# Editing a minibinder against a PNKP phosphatase domain protein

Target, a polynucleotide kinase PNKP phosphatase domain-containing protein: MTEDSGSRTRNSRASRTANSRPLAVFDLDGTLADTGHRQRFLERKPRDWDAFFAAAPQDPPLARGVELALESAGECEVVYLTGRPERCRADTVDWLAGQGLPEGRIWMRRNNDRRPARRTKLETLQEIARKRTVRMLVDDDELVCAEAERAGFTVVRVTWANTPEALKDAQEREGRT

Starting minibinder, 69 residues: SAMLRGLRRALFRAVASGELSDDELIELLRALIREVRREDDPEARELVEIAESILKTAERRARRRRRRR

In silico complex, binder last:
Amino acid sequence: MTEDSGSRTRNSRASRTANSRPLAVFDLDGTLADTGHRQRFLERKPRDWDAFFAAAPQDPPLARGVELALESAGECEVVYLTGRPERCRADTVDWLAGQGLPEGRIWMRRNNDRRPARRTKLETLQEIARKRTVRMLVDDDELVCAEAERAGFTVVRVTWANTPEALKDAQEREGRT
Amino acid sequence: SAMLRGLRRALFRAVASGELSDDELIELLRALIREVRREDDPEARELVEIAESILKTAERRARRRRRRR
Repeated sequence: MTEDSGSRTRNSRASRTANSRPLAVFDLDGTLADTGHRQRFLERKPRDWDAFFAAAPQDPPLARGVELALESAGECEVVYLTGRPERCRADTVDWLAGQGLPEGRIWMRRNNDRRPARRTKLETLQEIARKRTVRMLVDDDELVCAEAERAGFTVVRVTWANTPEALKDAQEREGRT
Repeated sequence: SAMLRGLRRALFRAVASGELSDDELIELLRALIREVRREDDPEARELVEIAESILKTAERRARRRRRRR
């Protein structure tokens, strides 16, 4: 049966807040996870992407990023948007839990998608925004951030990872992360 | 410094809450950048970069609203 008169005072606004909290969308590599120890695999020819991703479970956390994700969790549902391929999902779930980061949905690159991160992440972000309020995107990739800003998203660009140019080039040209 | 870390947390809390209008957020961010830029250290530069990123999108939204009128 329909809800009684009490629901009118807590109607759509309260219900939407309870059922559809805004999202704080966090990148992983270079924002929450320090990839420095695995960069050597991208300095090989050809680049050793399998080794690069296999080493991700050993990533140190980026303390500033972890702090911001935990701070955001008070007002937002924290979710993750990463260029890591789907085959890394189980390792990534374990890594997030191990750092004490909020449990949340993870959108990952399809295993066979080689488009640059700026394209795949914007496409996914726009799909998310059709269903939920995206309060902010937190990402270290300047091209991803620029595309999201142009599309009207609030973007927090972070710079504490100091990502090497070789990785940035690989991300744009090879579409592997 | 403890002050800069506190400002960073407060900024993120404010953005996460969504309680400020774009105009209020723009005013806040401009004042924050002006004050924090005076400090010559890496934490201050990081905070300014974060604030400028947020400011850019708030300004874009405000311009879009004015054009729709």

The site centred on a hydrophobic patch formed by target L68, M136 and V156. On one side, binder helix 1 faced a target helix bearing the acidic E67, E71 and E75. On the other, binder helix 3 followed the exposed backbone of target F153 to R157 and reached E149. All structures were computer models, and their effects on binding were predicted rather than measured.

## Trial 1: E43→R, E49→N, K56→F, R64→Y

Binder E43 had no steady contact, while E49 hydrogen-bonded to target T159, K56 formed a salt bridge with target E149, and binder R64 bonded to the target R150 backbone. Relative to the starting reference, the variant was predicted to bind far worse.

R43 paired with target E67 but sat near the positive target R64. The other three edits gave up their polar contacts, and binder R9 and R13 lost salt bridges. Repulsion and lost pairing may both have contributed.

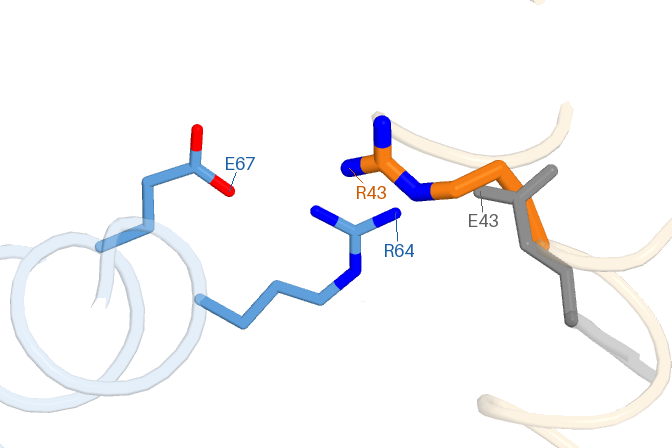
Binder E43→R near target R64 and E67, with the old side chain gray, the new one orange and target residues blue. These views use one predicted model apiece and draw its polar contacts as dashes; the discussion ignores those that don't recur across predictions.

## Trial 2: I50→V, T57→A

In helix 3, I50 rested on target V156, and T57 lay against target E149, F153 and T154. The computed effect of shortening both was strongly detrimental.

V50 only grazed the target, and A57 retained contact with target E149 alone. Losing threonine's fit along the target backbone was a plausible cause, although the edits were not separated.

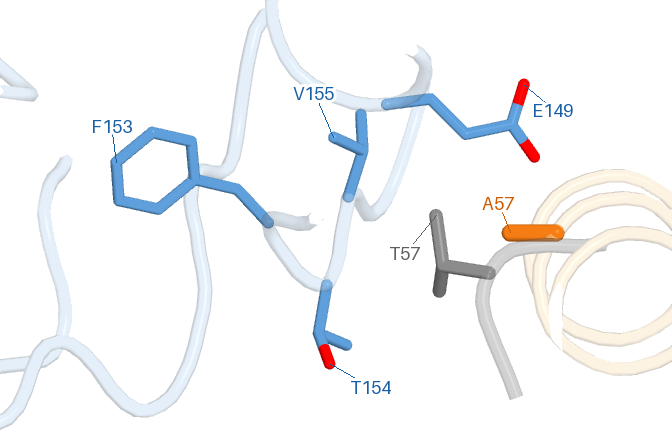
Binder T57→A beside target E149, F153, T154 and V155.

## Trial 3: E49→D

Binder E49 reached from helix 3 to hydrogen-bond with target T159. Relative to the reference, the edit made the modelled interaction neither appreciably stronger nor weaker.

The shorter aspartate kept the charge but lost the bond, suggesting that this bond contributed little.

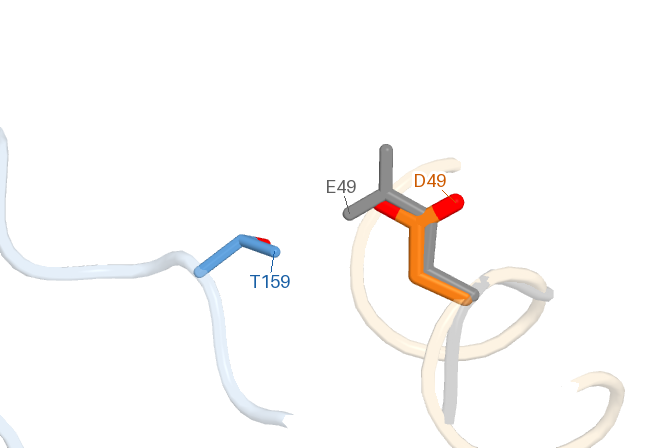
Binder E49→D beside target T159.

## Trial 4: F12→I

F12, in binder helix 1, covered target L68, M136, V138 and V156. According to the structural model, isoleucine increased binding, and this design became the reference.

I12 touched only L68 and V156 of that group. A compact branched side chain may have fitted more comfortably than the ring, but the contacts alone did not explain the gain.

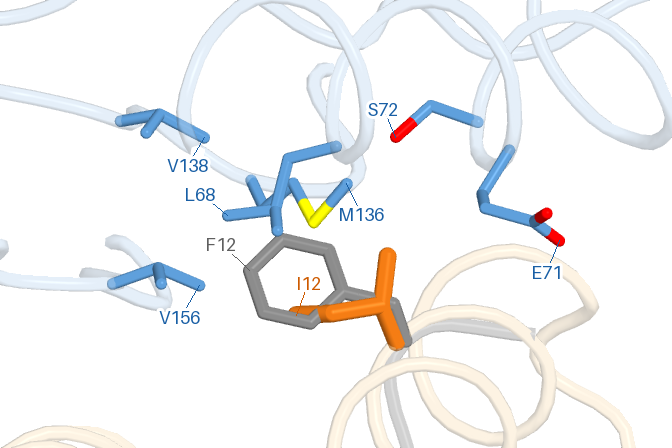
Binder F12→I among target L68, M136, V138 and V156.

## Trial 5: R60→K, R61→Y

Late in helix 3, R60 hydrogen-bonded to the target E149 backbone, and R61 to target T154. The variant was expected to bind about as well as the reference, which was retained.

K60 made only glancing contact, while Y61 leaned on target G152 and bonded to its backbone. Binder T57 also gained a bond to the target F153 backbone, so gains may have offset losses.

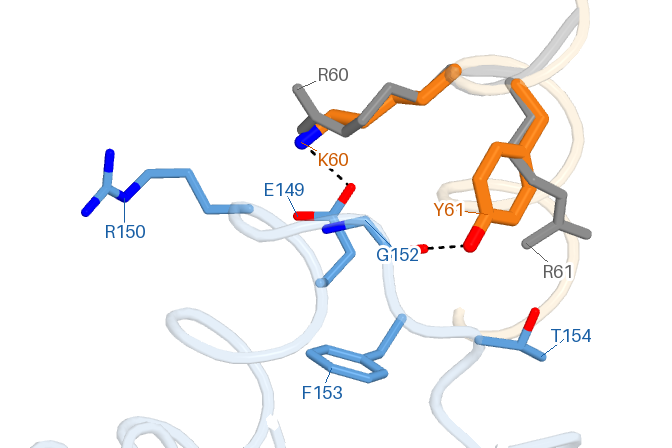
Binder R60→K and R61→Y near target E149, R150, G152 and T154.

## Trial 6: I12→L, R13→I, E49→L, S53→M

Binder I12 touched target L68 and V156, and R13 paired with target E71. Binder E49 bonded to target T159, and S53 to the backbone of target V155 and R157. The predicted effect on binding was severely detrimental.

The binder adopted a different pose. L12 lost steady contact, I13 met target R157, L49 brushed target R135, and M53 lay against target E71, S72 and E75. Methionine could not reproduce serine's backbone bonds, which may have helped dislodge the helix, though no edit was isolated.

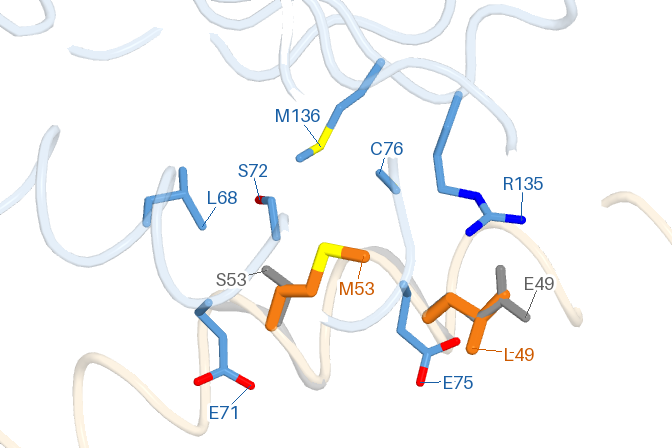
Binder S53→M and E49→L near target E71, S72, E75 and R135, with the old binder laid onto the new pose.

## Trial 7: T57→D

Binder T57 sat against target E149, F153 and T154. Relative to the reference, aspartate made the computed interaction weaker.

D57 bonded to the target V155 backbone but placed a negative charge beside target E149. That repulsion probably outweighed the bond.

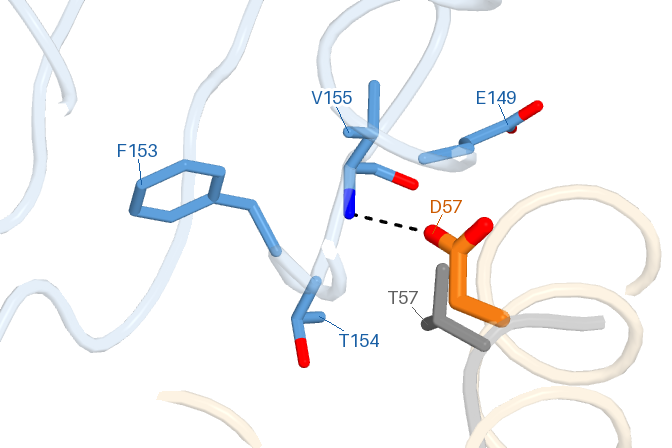
Binder T57→D beside target E149, F153, T154 and V155.

## Trial 8: A16→V, S53→G

Binder A16 touched target E75 and bonded through its backbone to target R135, while S53 held the backbone of target V155 and R157. According to the model, the pair greatly decreased binding.

V16 kept its backbone bond and added contacts with target S72, C76 and M136, whereas G53 lost serine's bonds. The missing hydroxyl and glycine's poor helix propensity were likely costs, although crowding by valine could not be excluded.

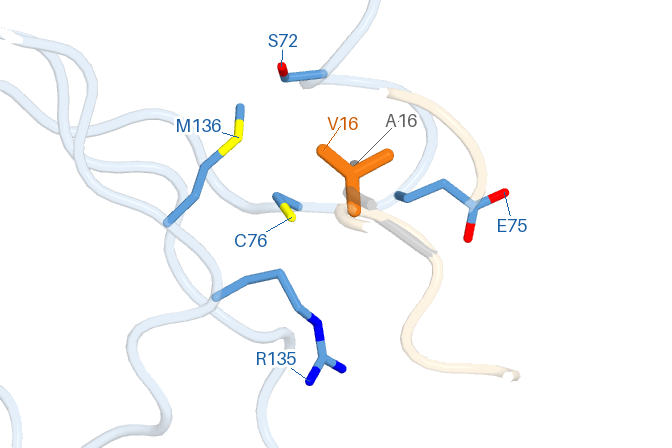
Binder A16→V among target S72, E75, C76, R135 and M136.

## Trial 9: I50→A, K56→R

Binder I50 contacted target V156, and K56 formed a salt bridge with target E149. The variant was predicted to bind better than the reference and replaced it.

A50 scarcely reached the target, and R56 preserved the salt bridge. In helix 1, I12 and V15 gained contact with target M136, hinting that the binder had settled more favorably. Neither edit could be credited alone, but tolerance of alanine here pointed toward T57→A as the larger problem in trial 2.

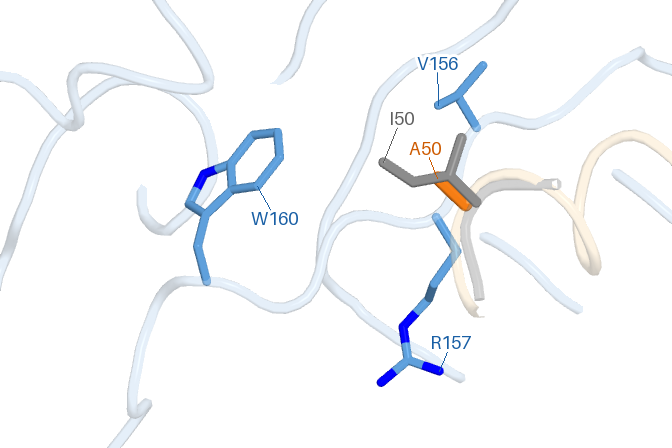
Binder I50→A near target V156, R157 and W160.

## Trial 10: A50→M, T57→S, E59→Q, R61→N

Along helix 3, A50 skimmed target V156 and R157, T57 touched target E149, F153 and T154, E59 had no steady partner, and R61 bonded to target T154. The computed effect was favorable, and all four edits entered the reference.

M50 restored packing against target V156. S57 hydrogen-bonded to the backbone of target F153 and V155, N61 kept the bond to target T154, and Q59 stayed free. Binder R5 also gained a salt bridge with target E67. Serine's bonds, made without aspartate's charge, and methionine's packing were both plausible contributors.

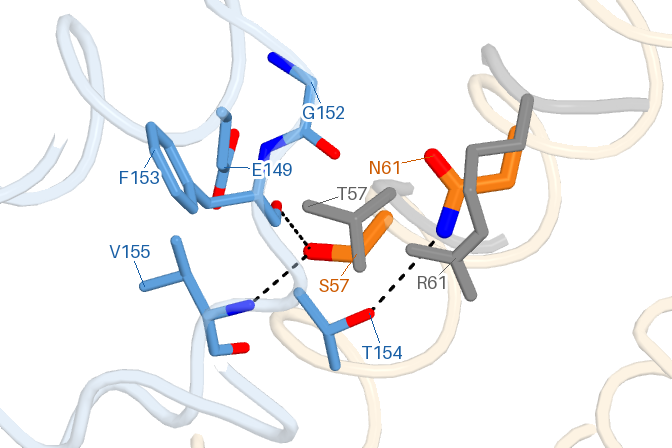
Binder T57→S and R61→N along target E149 and G152 to V155.

## Trial 11: R8→K, I54→Q

Binder R8 lay across target R64 and L68 and paired with target E67, while I54 rested on target V156. Relative to the reference, the edits made the modelled interaction weaker.

K8 lost the packing and salt bridge, leaving its charge near target R64. Q54 kept its contact and added a bond to the target V155 backbone. Lysine therefore seemed the likelier cause, though placing an amide on a hydrophobic patch may also have been costly.

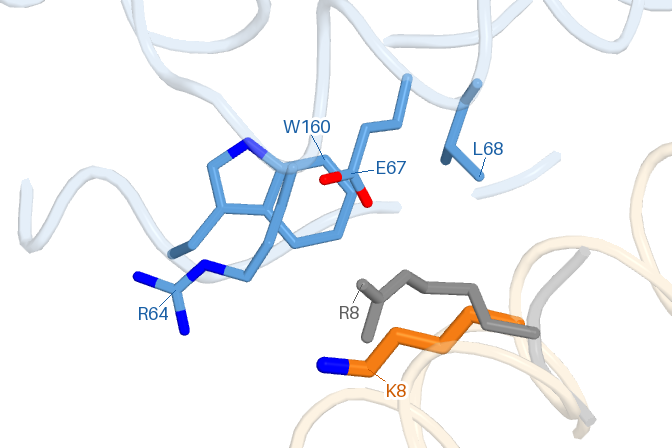
Binder R8→K near target R64, E67, L68 and W160.

## Trial 12: R9→K, I12→V, G18→R, E46→L

Binder R9 touched target E67 and paired with E71, and I12 contacted target L68, E71, M136 and V156. The binder's loop residue G18 grazed target R135, while E46 paired with target R64 and touched W160. According to the model, binding was essentially unaffected, and the reference stood.

K9 and L46 gave up salt bridges, V12 no longer reached target M136 or V156, and R18 met the like-charged target R135. Packing of L46 against target R64, T159 and W160 may have compensated, along with a new bridge from binder E43 to target R64.

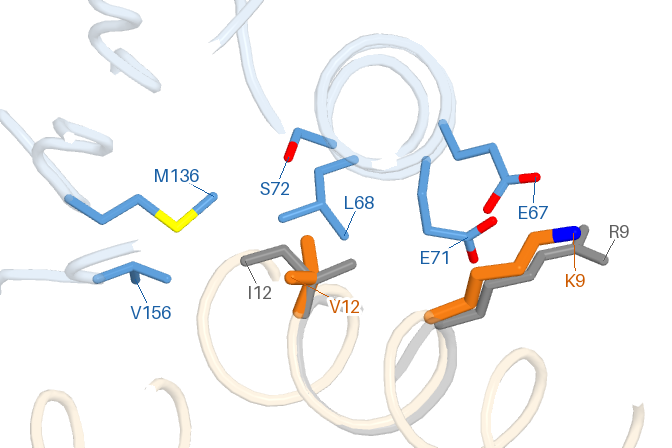
Binder I12→V and R9→K near target E67, L68, E71, M136 and V156.

## Trial 13: L7→Y, S17→T, N61→R, R69→Q

Binder L7 and R69 had no lasting contacts, S17 touched target E75, and N61 bonded to target T154. The variant was expected to bind much like the reference and was not carried forward.

T17 and R61 preserved those contacts, with T17 also bonding through its backbone to target R135. Y7 and Q69 stayed off the interface, which was consistent with little change.

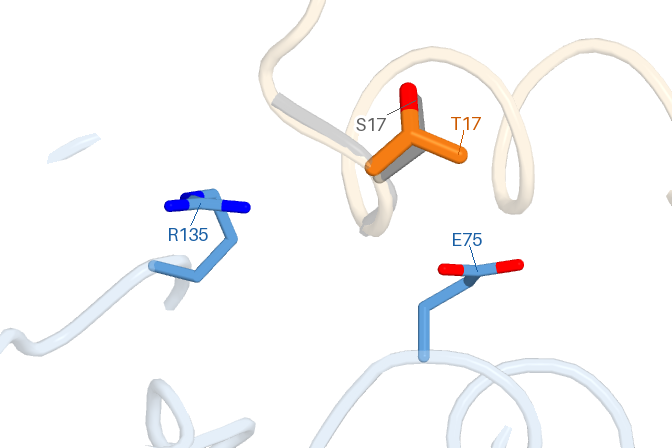
Binder S17→T beside target E75 and R135.

## Trial 14: R8→W, R9→N, R13→K, M50→L

Binder R8 formed a salt bridge with target E67, R9 and R13 paired with target E71, and M50 lay on target V156. The predicted effect on binding was strongly detrimental.

W8 lay against target R64 and W160, N9 and K13 hardly reached the acidic helix, and L50 still touched target V156. Losing the arginine salt bridges together was the most likely explanation.

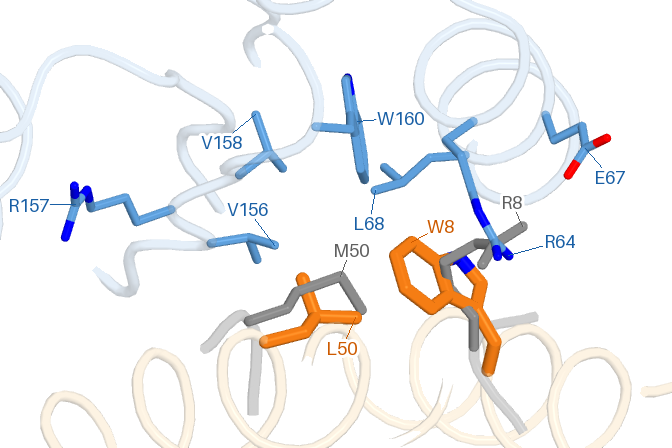
Binder R8→W and M50→L near target R64, E67, V156 and W160.

## Trial 15: R5→L, R64→V

Binder R5 paired with target E67, while binder R64 only brushed target R150, A151 and G152. The edits left the computed interaction about as strong as before, so the reference was kept.

L5 still touched target E67 without a salt bridge, and V64 made no steady contact. Both peripheral arginines appeared dispensable.

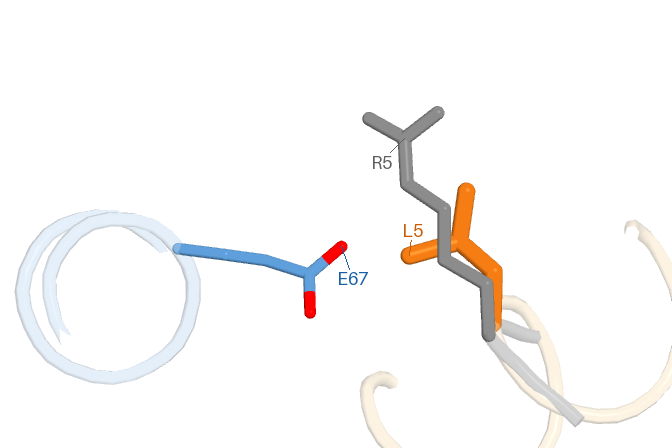
Binder R5→L beside target E67.

## The resulting design

The best design came from trial 10: SAMLRGLRRALIRAVASGELSDDELIELLRALIREVRREDDPEARELVEMAESILRSAQRNARRRRRRR

It carried F12→I, I50→M, K56→R, T57→S, E59→Q and R61→N. It was predicted to bind far better than the start, with a confidently modelled interface.

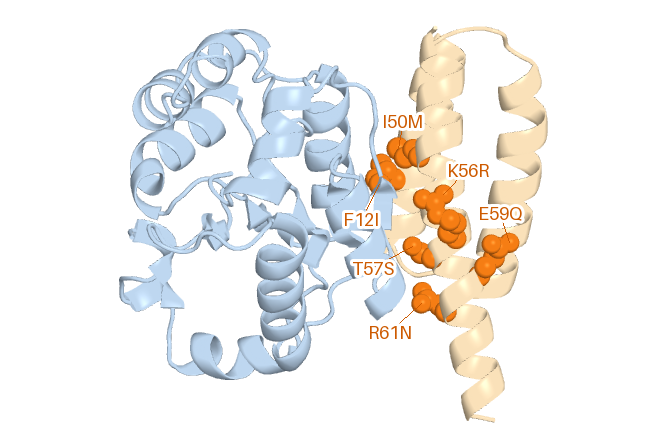
The final complex, with the target pale blue, the binder pale orange and side chains that differ from the start as orange spheres.

## What the predictions favored

On binder helix 1, the predictions favored a compact branched hydrophobe at position 12, with isoleucine covering target L68, M136 and V156. They also favored arginines at 8, 9 and 13 facing target E67 and E71, although one variant tolerated lysine at 9.

On helix 3, they favored small hydroxyl side chains at 53 and 57 that bonded to the target backbone, hydrophobic contact from 54 to target V156, and a positive residue at 56 opposite target E149. Binder position 50 accepted alanine or methionine, and positions 5, 49, 61 and 64 allowed some variation.

The changes to avoid, mostly inferred from combined edits, were an acid at binder position 57, loss of the hydroxyl at 53 or 57, lysine at 8 beside target R64, and removal of the helix 1 salt bridges together.